# Reading an antibody interface on glutamine synthetase

The target is the beta-grasp domain of human glutamine synthetase, the enzyme that makes glutamine from glutamate and ammonia. The site combines a largely hydrophobic stretch of beta strands with neighbouring loops that carry several charged residues.

Target sequence: EKVQAMYIWIDGTGEGLRCKTRTLDSEPKCVEELPEWNFDGSSTLQSEGSNSDMYLVPAAMFRDPFRKDPNKLVLCEVFKYNR

The binder is an antibody Fv, starting from these sequences: VH: QITLKESGPTLVKPTQTLTLTCTFSGFGPSFLLILASWIRQPPGKALEWLALILGEALKSNNPSLKSRLTVTKDTSKNQVVLTMTNMDPVDTATYYCARVGHYLSFDYWGQGTLVTVSS VL: DIQMTQSPSSLSTSVGDRVTITCRASQGIKKHLAWYQQKPGKAPKLLIYEASSLQSGVASRFSGSGSGTDFTFTISSLQPEDVATYFCQQDYSSPLTFGQGTKLEIK

Predicted structure:
Amino acid sequence: EKVQAMYIWIDGTGEGLRCKTRTLDSEPKCVEELPEWNFDGSSTLQSEGSNSDMYLVPAAMFRDPFRKDPNKLVLCEVFKYNR
Amino acid sequence: QITLKESGPTLVKPTQTLTLTCTFSGFGPSFLLILASWIRQPPGKALEWLALILGEALKSNNPSLKSRLTVTKDTSKNQVVLTMTNMDPVDTATYYCARVGHYLSFDYWGQGTLVTVSS
Amino acid sequence: DIQMTQSPSSLSTSVGDRVTITCRASQGIKKHLAWYQQKPGKAPKLLIYEASSLQSGVASRFSGSGSGTDFTFTISSLQPEDVATYFCQQDYSSPLTFGQGTKLEIK
């Protein structure tokens, strides 16, 4: 069964939340089973140019209280490409 | 050491609006990423979930009370605020704020504040 | 709304005894159930989440099991400090709901 995982992180301003939903093939049992996800750092007021990629690293997993089970809410840390 | 503390009036008259503030301190992750909840317990009765909030677009209220409840998050003060309109003596309870932990369980709680609604 | 019904409503037993408390959901909730301990004048303390997972820092004598509608909370060997009221809570659907509690006393 497909699972919607809403990845949530703090934007480049430090004052707002961003979210992005990813479809998983099966229900994750713990945060360690969630994949890392990258995004273009330019959309978060980061520097332009090459090496602007950012990585979302899952830090906490909740049942999504805004959607039905088995969907997940995933709080993420954000790292630069070199970690 | 994560701590939560409820503050606000302890006595409210019927029909008045109750505003309670939960102040978070000592937490490791950013306050923006704390999923918070309000829960109350009438004297000698079961706990009743009121609301949860991560952000303005990501919040949920108990449907039985949703027209009376507003929950907001003030990131500049590390506070979560509950507003409840048209208070009635049946709303007398200890009000707790809590942090959502694993899944939708509540792993850290404030000490609670008793709110009495009477004339 | 999903109603959570606990039994027994109260229980008196001896130090060292095995304690069993049950919680029944009015509909299937998979394993989305937590157990709490609450002492008088205090906030609840989370003991178990997802039916059987022990919260960090909680003694190993506490355990839980079950799925669907029927859940069991167990204290393998009762200690004096375990005198409290115990509640279950479902997190399967909104609104989140709690059982009415089971008061545990020592004879």

Binder residues are labelled VH or VL, and residues without a chain label belong to the target. Numbering is sequential along each chain and follows no antibody scheme. Every structure and binding outcome here comes from computational prediction, and none is measured. Each trial modifies the best design so far, called the current lead, and is compared with it.

## Trial 1

What happens when we change VL histidine 32 to tyrosine, in CDR-L1?

Prediction: Computed binding goes up, and this design becomes the current lead. Tyrosine keeps histidine's hydrogen bond and packing with Asp69, and its larger ring also lies against Arg63. VL Asp91 gains a salt bridge to that arginine. Fuller engagement of Arg63 may outweigh the contacts lost elsewhere.

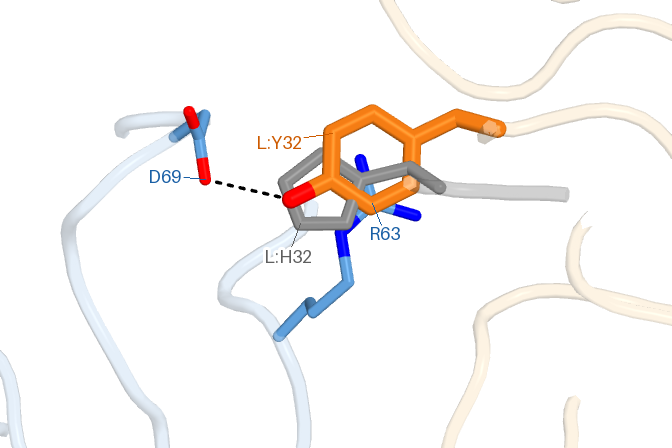
VL histidine 32 to tyrosine beside Arg63 and Asp69, with the old side chain gray, the new one orange and target residues blue. Only one of the repeated predictions is pictured each time, with dashes for its possible hydrogen bonds; the text counts only contacts that most of the models share.

## Trial 2

How does VL serine 94 to glutamate, in CDR-L3, fare?

Prediction: It ranks worse and is dropped. Serine only grazes Lys68, whereas glutamate forms a salt bridge with it. However, VH loses packing against Leu17, Phe62 and Phe66, and the new charge pair may not repay that hydrophobic loss.

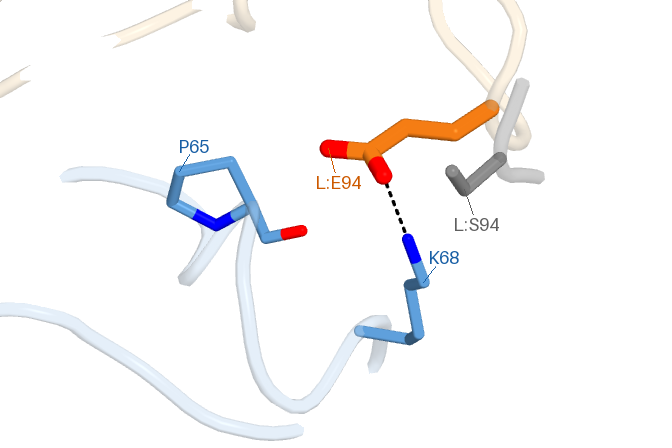
VL serine 94 to glutamate, with target Pro65 and Lys68.

## Trial 3

What if we combine VH leucine 32 to glutamate, VH leucine 58 to valine and VL lysine 30 to tryptophan?

Prediction: The predicted loss is large, and the current lead stands. Beforehand, VH Leu32 in CDR-H1 rests on Ile10 and Glu15, VH Leu58 in CDR-H2 meets Met6 and Phe66, and VL Lys30 in CDR-L1 pairs with Asp69. Afterwards, the binder cannot be placed reliably. An acid near Glu15, a shorter hydrophobic group and a missing positive charge are all plausible causes.

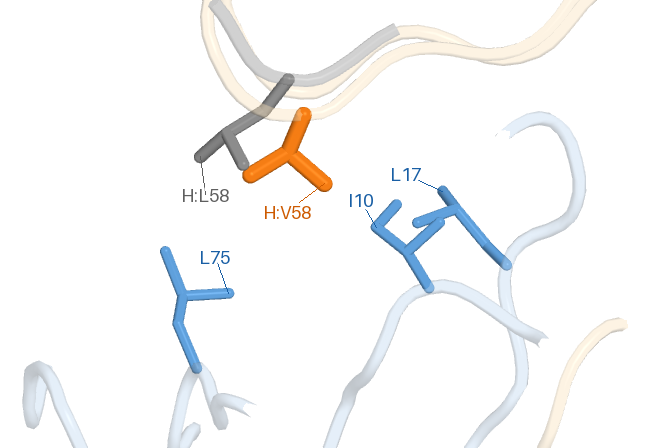
VH leucine 58 to valine, with the old binder overlaid on the new pose and target Ile10, Leu17 and Leu75.

## Trial 4

What do you expect from VH tyrosine 103 to aspartate, in CDR-H3?

Prediction: The substitution is predicted to impair binding and is not kept. Aspartate turns a glancing contact with Arg63 into a salt bridge. Yet VH His102 leaves Phe62, VH Leu104 leaves Arg63, and VL Tyr32 loses its hydrogen bond to Asp69. The charge pair seems to come at its neighbours' expense.

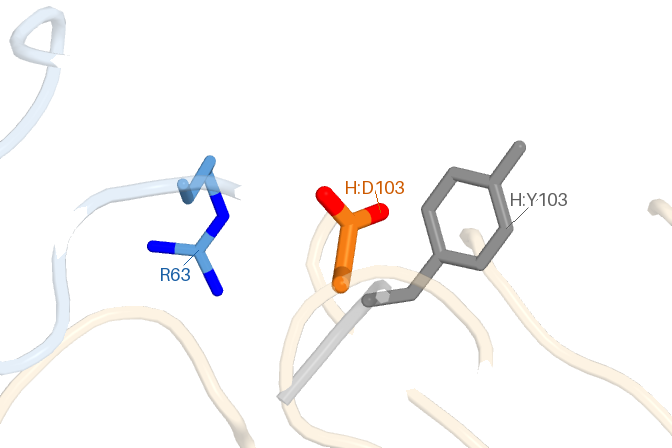
VH tyrosine 103 to aspartate, beside target Arg63.

## Trial 5

Where does VH histidine 102 to glutamine, together with VL serine 93 to aspartate, take us?

Prediction: The predicted gain is large, and both substitutions are carried forward. In CDR-H3, glutamine preserves histidine's hydrogen bond to the Met61 backbone, its packing on Phe62 and its backbone pairing with Arg63. In CDR-L3, aspartate packs and forms a salt bridge with Lys68, which serine hardly reaches. That bridge is the visible difference, but neither substitution is tested alone, so neither can claim the gain.

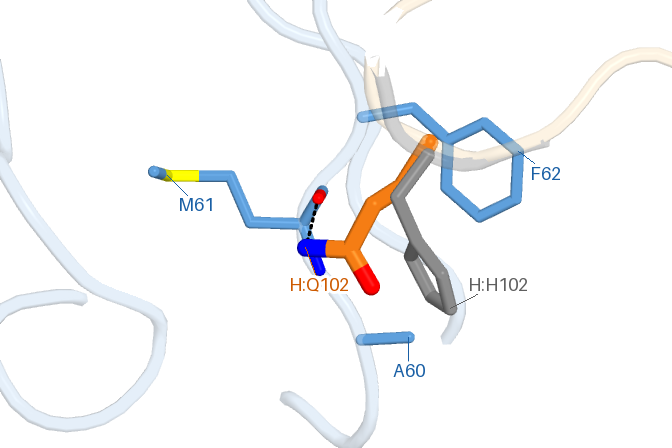
VH histidine 102 to glutamine, with target Ala60, Met61 and Phe62.

## Trial 6

How does the interface respond to VH leucine 54 to tryptophan, in CDR-H2?

Prediction: Computed binding goes down, so leucine stays. Leucine contacts Ile8 and Leu17, and tryptophan adds Phe62, Phe66, Leu73 and Leu75. Meanwhile VH Leu33 loses Leu75, VH Leu52 loses Pro65 and VH Ser60 loses Phe66. The bulky ring may win its contacts by displacing other side chains.

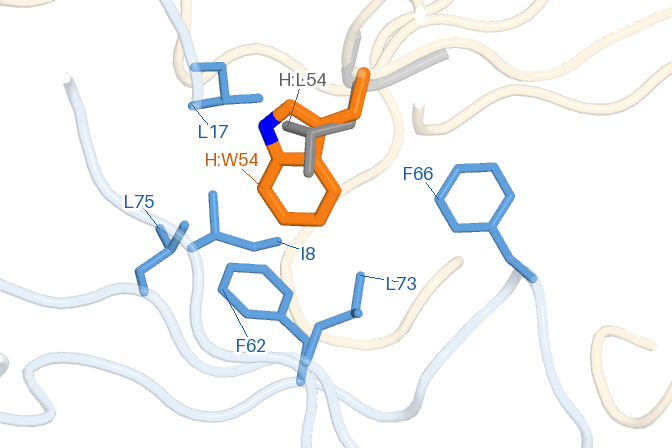
VH leucine 54 to tryptophan, among target Ile8, Leu17, Phe62, Phe66, Leu73 and Leu75.

## Trial 7

And what of VH leucine 33 to phenylalanine, in CDR-H1?

Prediction: It ranks slightly better and joins the current lead. Phenylalanine retains leucine's contacts with Ile10 and Leu75 and extends to Ile8, Trp9 and Leu17. This hydrophobic patch appears to have room for a flat ring without costing contacts elsewhere.

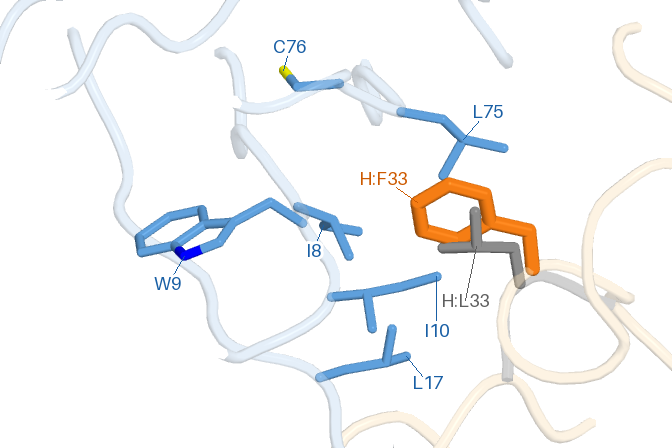
VH leucine 33 to phenylalanine, with target Ile8, Trp9, Ile10, Leu17, Leu75 and Cys76.

## Trial 8

What follows from VH leucine 104 to glutamate, in CDR-H3?

Prediction: This is predicted to be very damaging and is discarded. Like leucine, glutamate lies against Arg63 and Pro65, and it adds salt bridges to Arg63 and Lys68. But VH Gln102 loses its hydrogen bond to Met61, and packing rearranges elsewhere. Stripping water from a carboxylate is costly, perhaps more so here than the bridges can offset.

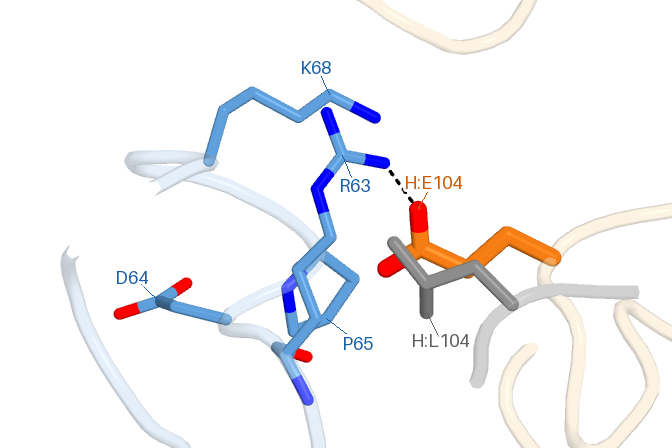
VH leucine 104 to glutamate, with target Arg63, Asp64, Pro65 and Lys68.

## Trial 9

At the same position, what about VH leucine 104 to tryptophan?

Prediction: The design ranks far worse, and leucine remains. Tryptophan still meets Arg63 and Pro65 and adds a hydrogen bond to the Arg63 backbone, but the binder shifts. VH Leu32 loses Ile10 and Glu15, while VH Phe33 leaves Ile8 and reaches Ala59, Cys76 and Glu77. The ring is probably too large for the original arrangement.

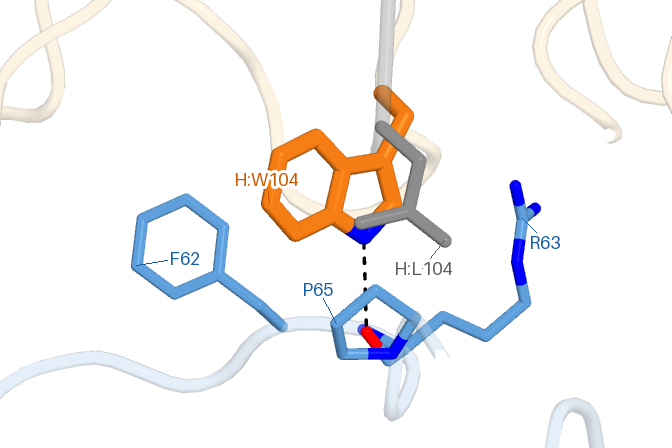
VH leucine 104 to tryptophan, with target Phe62, Arg63 and Pro65.

## Trial 10

How do VH leucine 54 to glycine, VH lysine 59 to leucine and VH glutamine 102 to tyrosine work together?

Prediction: Computed binding goes down sharply, and none is kept. Glycine gives up most of the contact with Leu17, while VH position 59 only brushes Phe66 with either side chain. VH Tyr102 keeps the Met61 hydrogen bond and Phe62 packing but loses the backbone pairing with Arg63. Lost packing or lost pairing could each contribute, and this trial cannot separate them.

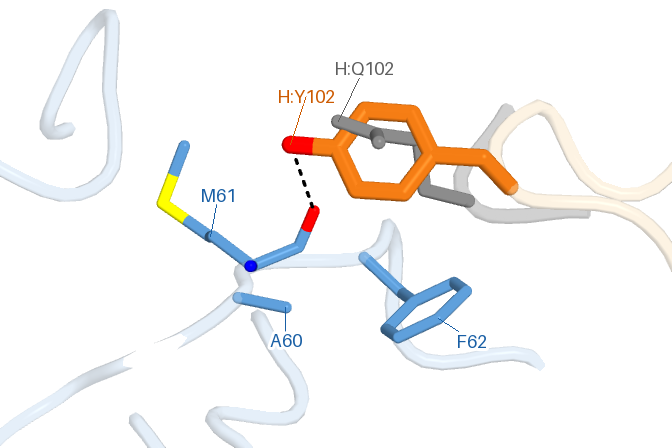
VH glutamine 102 to tyrosine, with target Ala60, Met61 and Phe62.

## Trial 11

What does VH glutamine 102 to tryptophan do by itself?

Prediction: It brings a large predicted loss, so glutamine is retained. Tryptophan keeps contact with Phe62 and reaches Leu75, but the hydrogen bonds to the Met61 and Arg63 backbones disappear. VH Phe33 also loses Ile8 and Trp9. We can infer that these hydrogen bonds help seat CDR-H3 in a way that hydrophobic bulk does not replace.

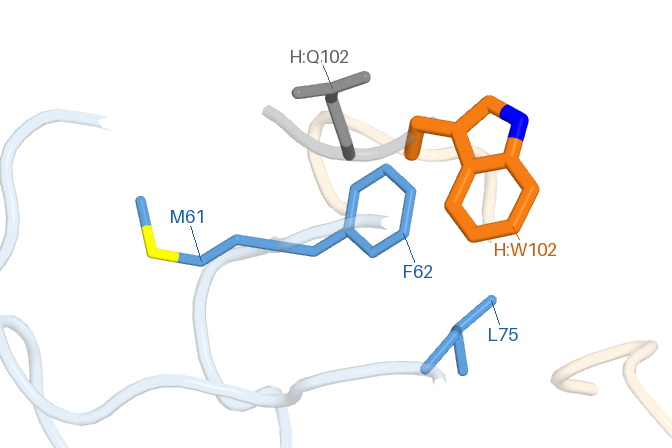
VH glutamine 102 to tryptophan, with target Met61, Phe62 and Leu75.

## Trial 12

What comes of pairing VL tyrosine 32 to histidine with VL serine 94 to glutamate?

Prediction: Computed binding is about the same, and the current lead is unchanged. Histidine keeps tyrosine's contacts with Arg63 and Asp69 and adds a hydrogen bond to Arg63, which also gains a salt bridge from VL Glu50. VL Glu94 merely skims Pro65 and Lys68, where serine has no steady contact. Each incoming residue ranked lower in an earlier comparison, so their effects seem to depend on context.

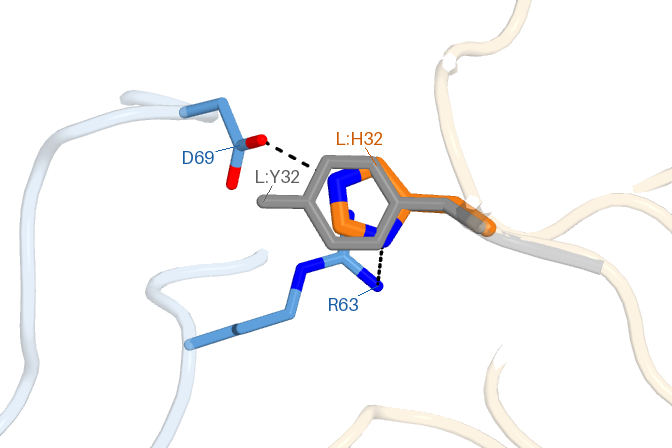
VL tyrosine 32 to histidine, beside target Arg63 and Asp69.

## Trial 13

How would you rate VH leucine 58 to methionine, in CDR-H2?

Prediction: It is predicted to be tolerated, ranking about level, and is not adopted. Flexible, nonpolar methionine keeps Met6 and Phe66 and also reaches Ile8 and Leu17. The contacts do not explain why that extra reach earns nothing.

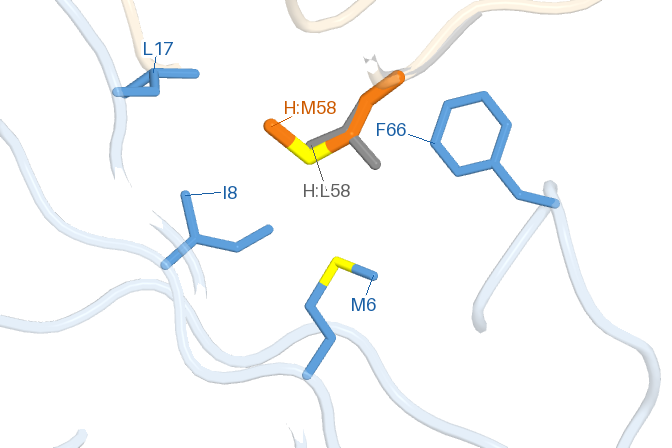
VH leucine 58 to methionine, with target Met6, Ile8, Leu17 and Phe66.

## Trial 14

What is the joint effect of VH phenylalanine 33 to leucine, VH leucine 35 to methionine and VH leucine 104 to glycine?

Prediction: The combination is predicted to impair binding and is set aside. VH Leu33 holds Ile10 and Leu75 but misses Ile8, Trp9 and Leu17. Nearby in CDR-H1, VH position 35 trades Phe62 for Pro65, while VH Gly104 loses Pro65 and scarcely meets Arg63. Thinner packing is a likely cause, though each substitution's share is unknown.

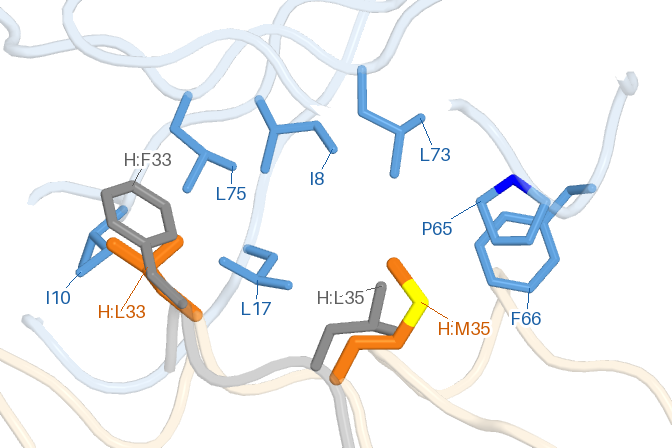
VH phenylalanine 33 to leucine and VH leucine 35 to methionine, with target Ile8, Ile10, Leu17, Pro65, Phe66, Leu73 and Leu75.

## Trial 15

What happens with VH serine 30 to proline, VL tyrosine 32 to histidine and VL aspartate 91 to asparagine?

Prediction: There is a slight predicted gain, and all three enter the current lead. In CDR-H1, proline settles against Ile10, which serine only grazes. VL His32 again adds a hydrogen bond to Arg63. In CDR-L3, VL Asn91 keeps its backbone hydrogen bond with Arg63 and swaps the salt bridge for a hydrogen bond, while VL Glu50 takes over the charge pairing. Either the new packing or the rearranged polar network could be responsible.

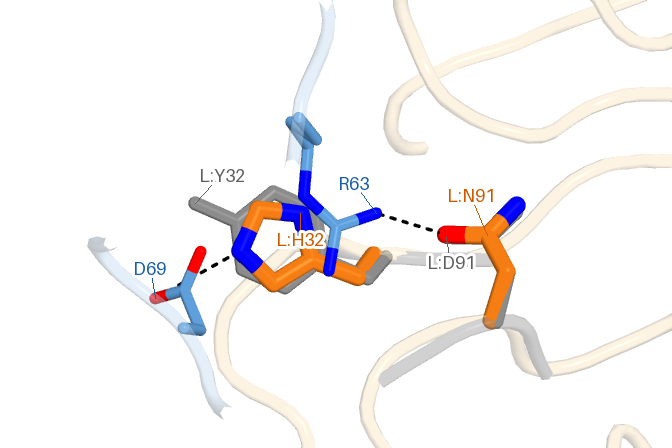
VL tyrosine 32 to histidine and VL aspartate 91 to asparagine, with target Arg63 and Asp69.

## Trial 16

Where does VH glycine 101 to isoleucine, in CDR-H3, rank?

Prediction: It ranks about the same, and glycine stays. Both residues make only marginal contact with Phe62, so the added side chain appears to find little to hold. VH Gln102 and VH Tyr103 lose hydrogen bonds, possibly offset by new packing on Met61 and Asp69.

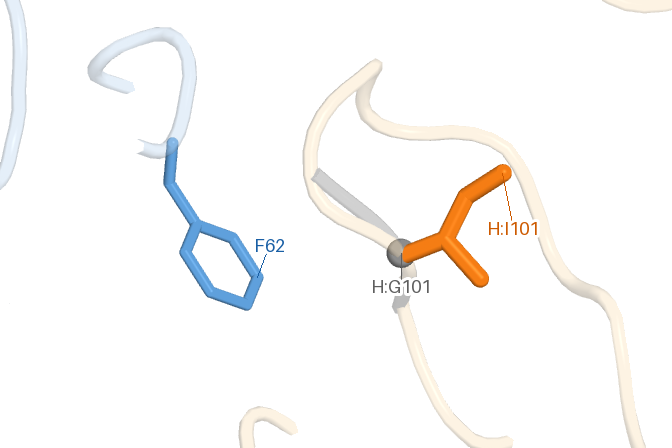
VH glycine 101 to isoleucine, near target Phe62.

## Trial 17

What should we expect from VH leucine 32 to valine, in CDR-H1?

Prediction: The result is a predicted loss, and leucine is kept. By now leucine spans Ile10, Glu15, Gly16 and Leu17, whereas valine reaches only Ile10 and Leu17. Both are hydrophobic, which suggests that the length needed to reach the target loop matters.

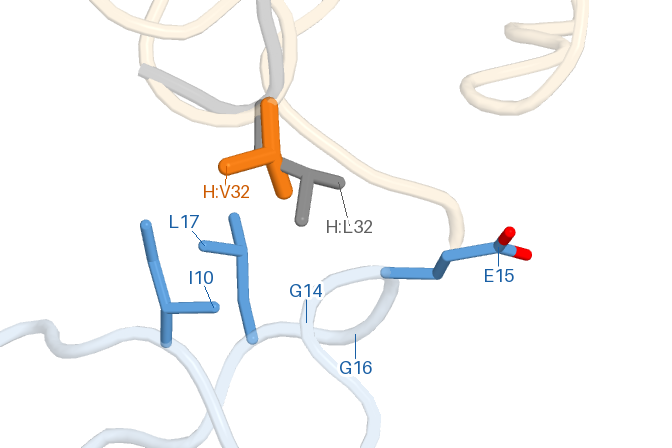
VH leucine 32 to valine, with target Ile10, Gly14, Glu15, Gly16 and Leu17.

## Trial 18

How does the design fare with VH leucine 32 to aspartate, VH phenylalanine 33 to serine and VL glutamate 50 to methionine?

Prediction: It ranks far worse, leaving the current lead in place. No dependable pose emerges, so we can reason only from the old contacts. Small polar groups replace the side chains covering the patch around Ile10 and Leu17, and methionine in CDR-L2 cannot form a salt bridge with Arg63. Any of these changes could contribute.

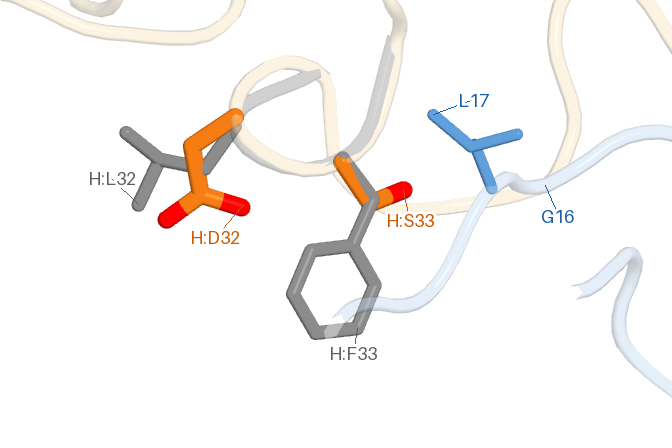
VH phenylalanine 33 to serine and VH leucine 32 to aspartate, with the old binder overlaid on the new pose and target Gly16 and Leu17.

## What this target wants from a binder

The best design overall comes from trial 15: VH: QITLKESGPTLVKPTQTLTLTCTFSGFGPPFLFILASWIRQPPGKALEWLALILGEALKSNNPSLKSRLTVTKDTSKNQVVLTMTNMDPVDTATYYCARVGQYLSFDYWGQGTLVTVSS VL: DIQMTQSPSSLSTSVGDRVTITCRASQGIKKHLAWYQQKPGKAPKLLIYEASSLQSGVASRFSGSGSGTDFTFTISSLQPEDVATYFCQQNYDSPLTFGQGTKLEIK

It ranks far better than the start, and its interface is predicted with confidence. It carries VH serine 30 to proline, VH leucine 33 to phenylalanine, VH histidine 102 to glutamine, VL aspartate 91 to asparagine and VL serine 93 to aspartate. VL position 32 is back to its original histidine.

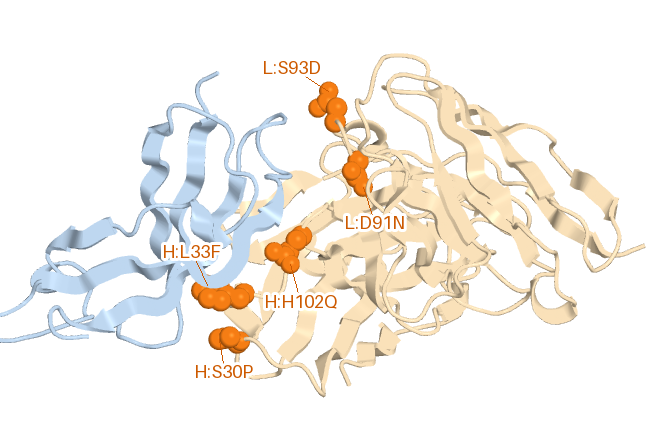
The whole final complex, with the target pale blue, the binder pale orange and side chains that differ from the start as orange spheres.

The predictions favor hydrophobic cover over Ile8, Ile10, Leu17 and Leu75, with leucine's reach at VH 32 and, by a small margin, an aromatic ring at VH 33. In CDR-H2, leucines at VH 52, 54 and 58 extend that cover to Met6, Pro65 and Phe66, and methionine is tolerated at VH 58.

Along Met61 to Arg63, they favor a residue at VH 102 that preserves hydrogen bonds to the target backbone, as glutamine does, followed by tyrosine at VH 103 and a medium-sized nonpolar side chain at VH 104. VL supplies polar partners: VL His32, VL Glu50 and VL Asn91 surround Arg63, and VL Lys30 pairs with Asp69. VL Asp93 arrives with VH Gln102 in the largest predicted gain, although its bridge to Lys68 is not among the final contacts.

The predictions disfavor tryptophan at VH 54, 102 or 104, acids at VH 103 or 104, and a shorter side chain at VH 32. Both combinations that put an acid at VH 32 also rank far worse. Across this site, they favor a new salt bridge or a larger ring only when the surrounding packing and backbone hydrogen bonds largely survive.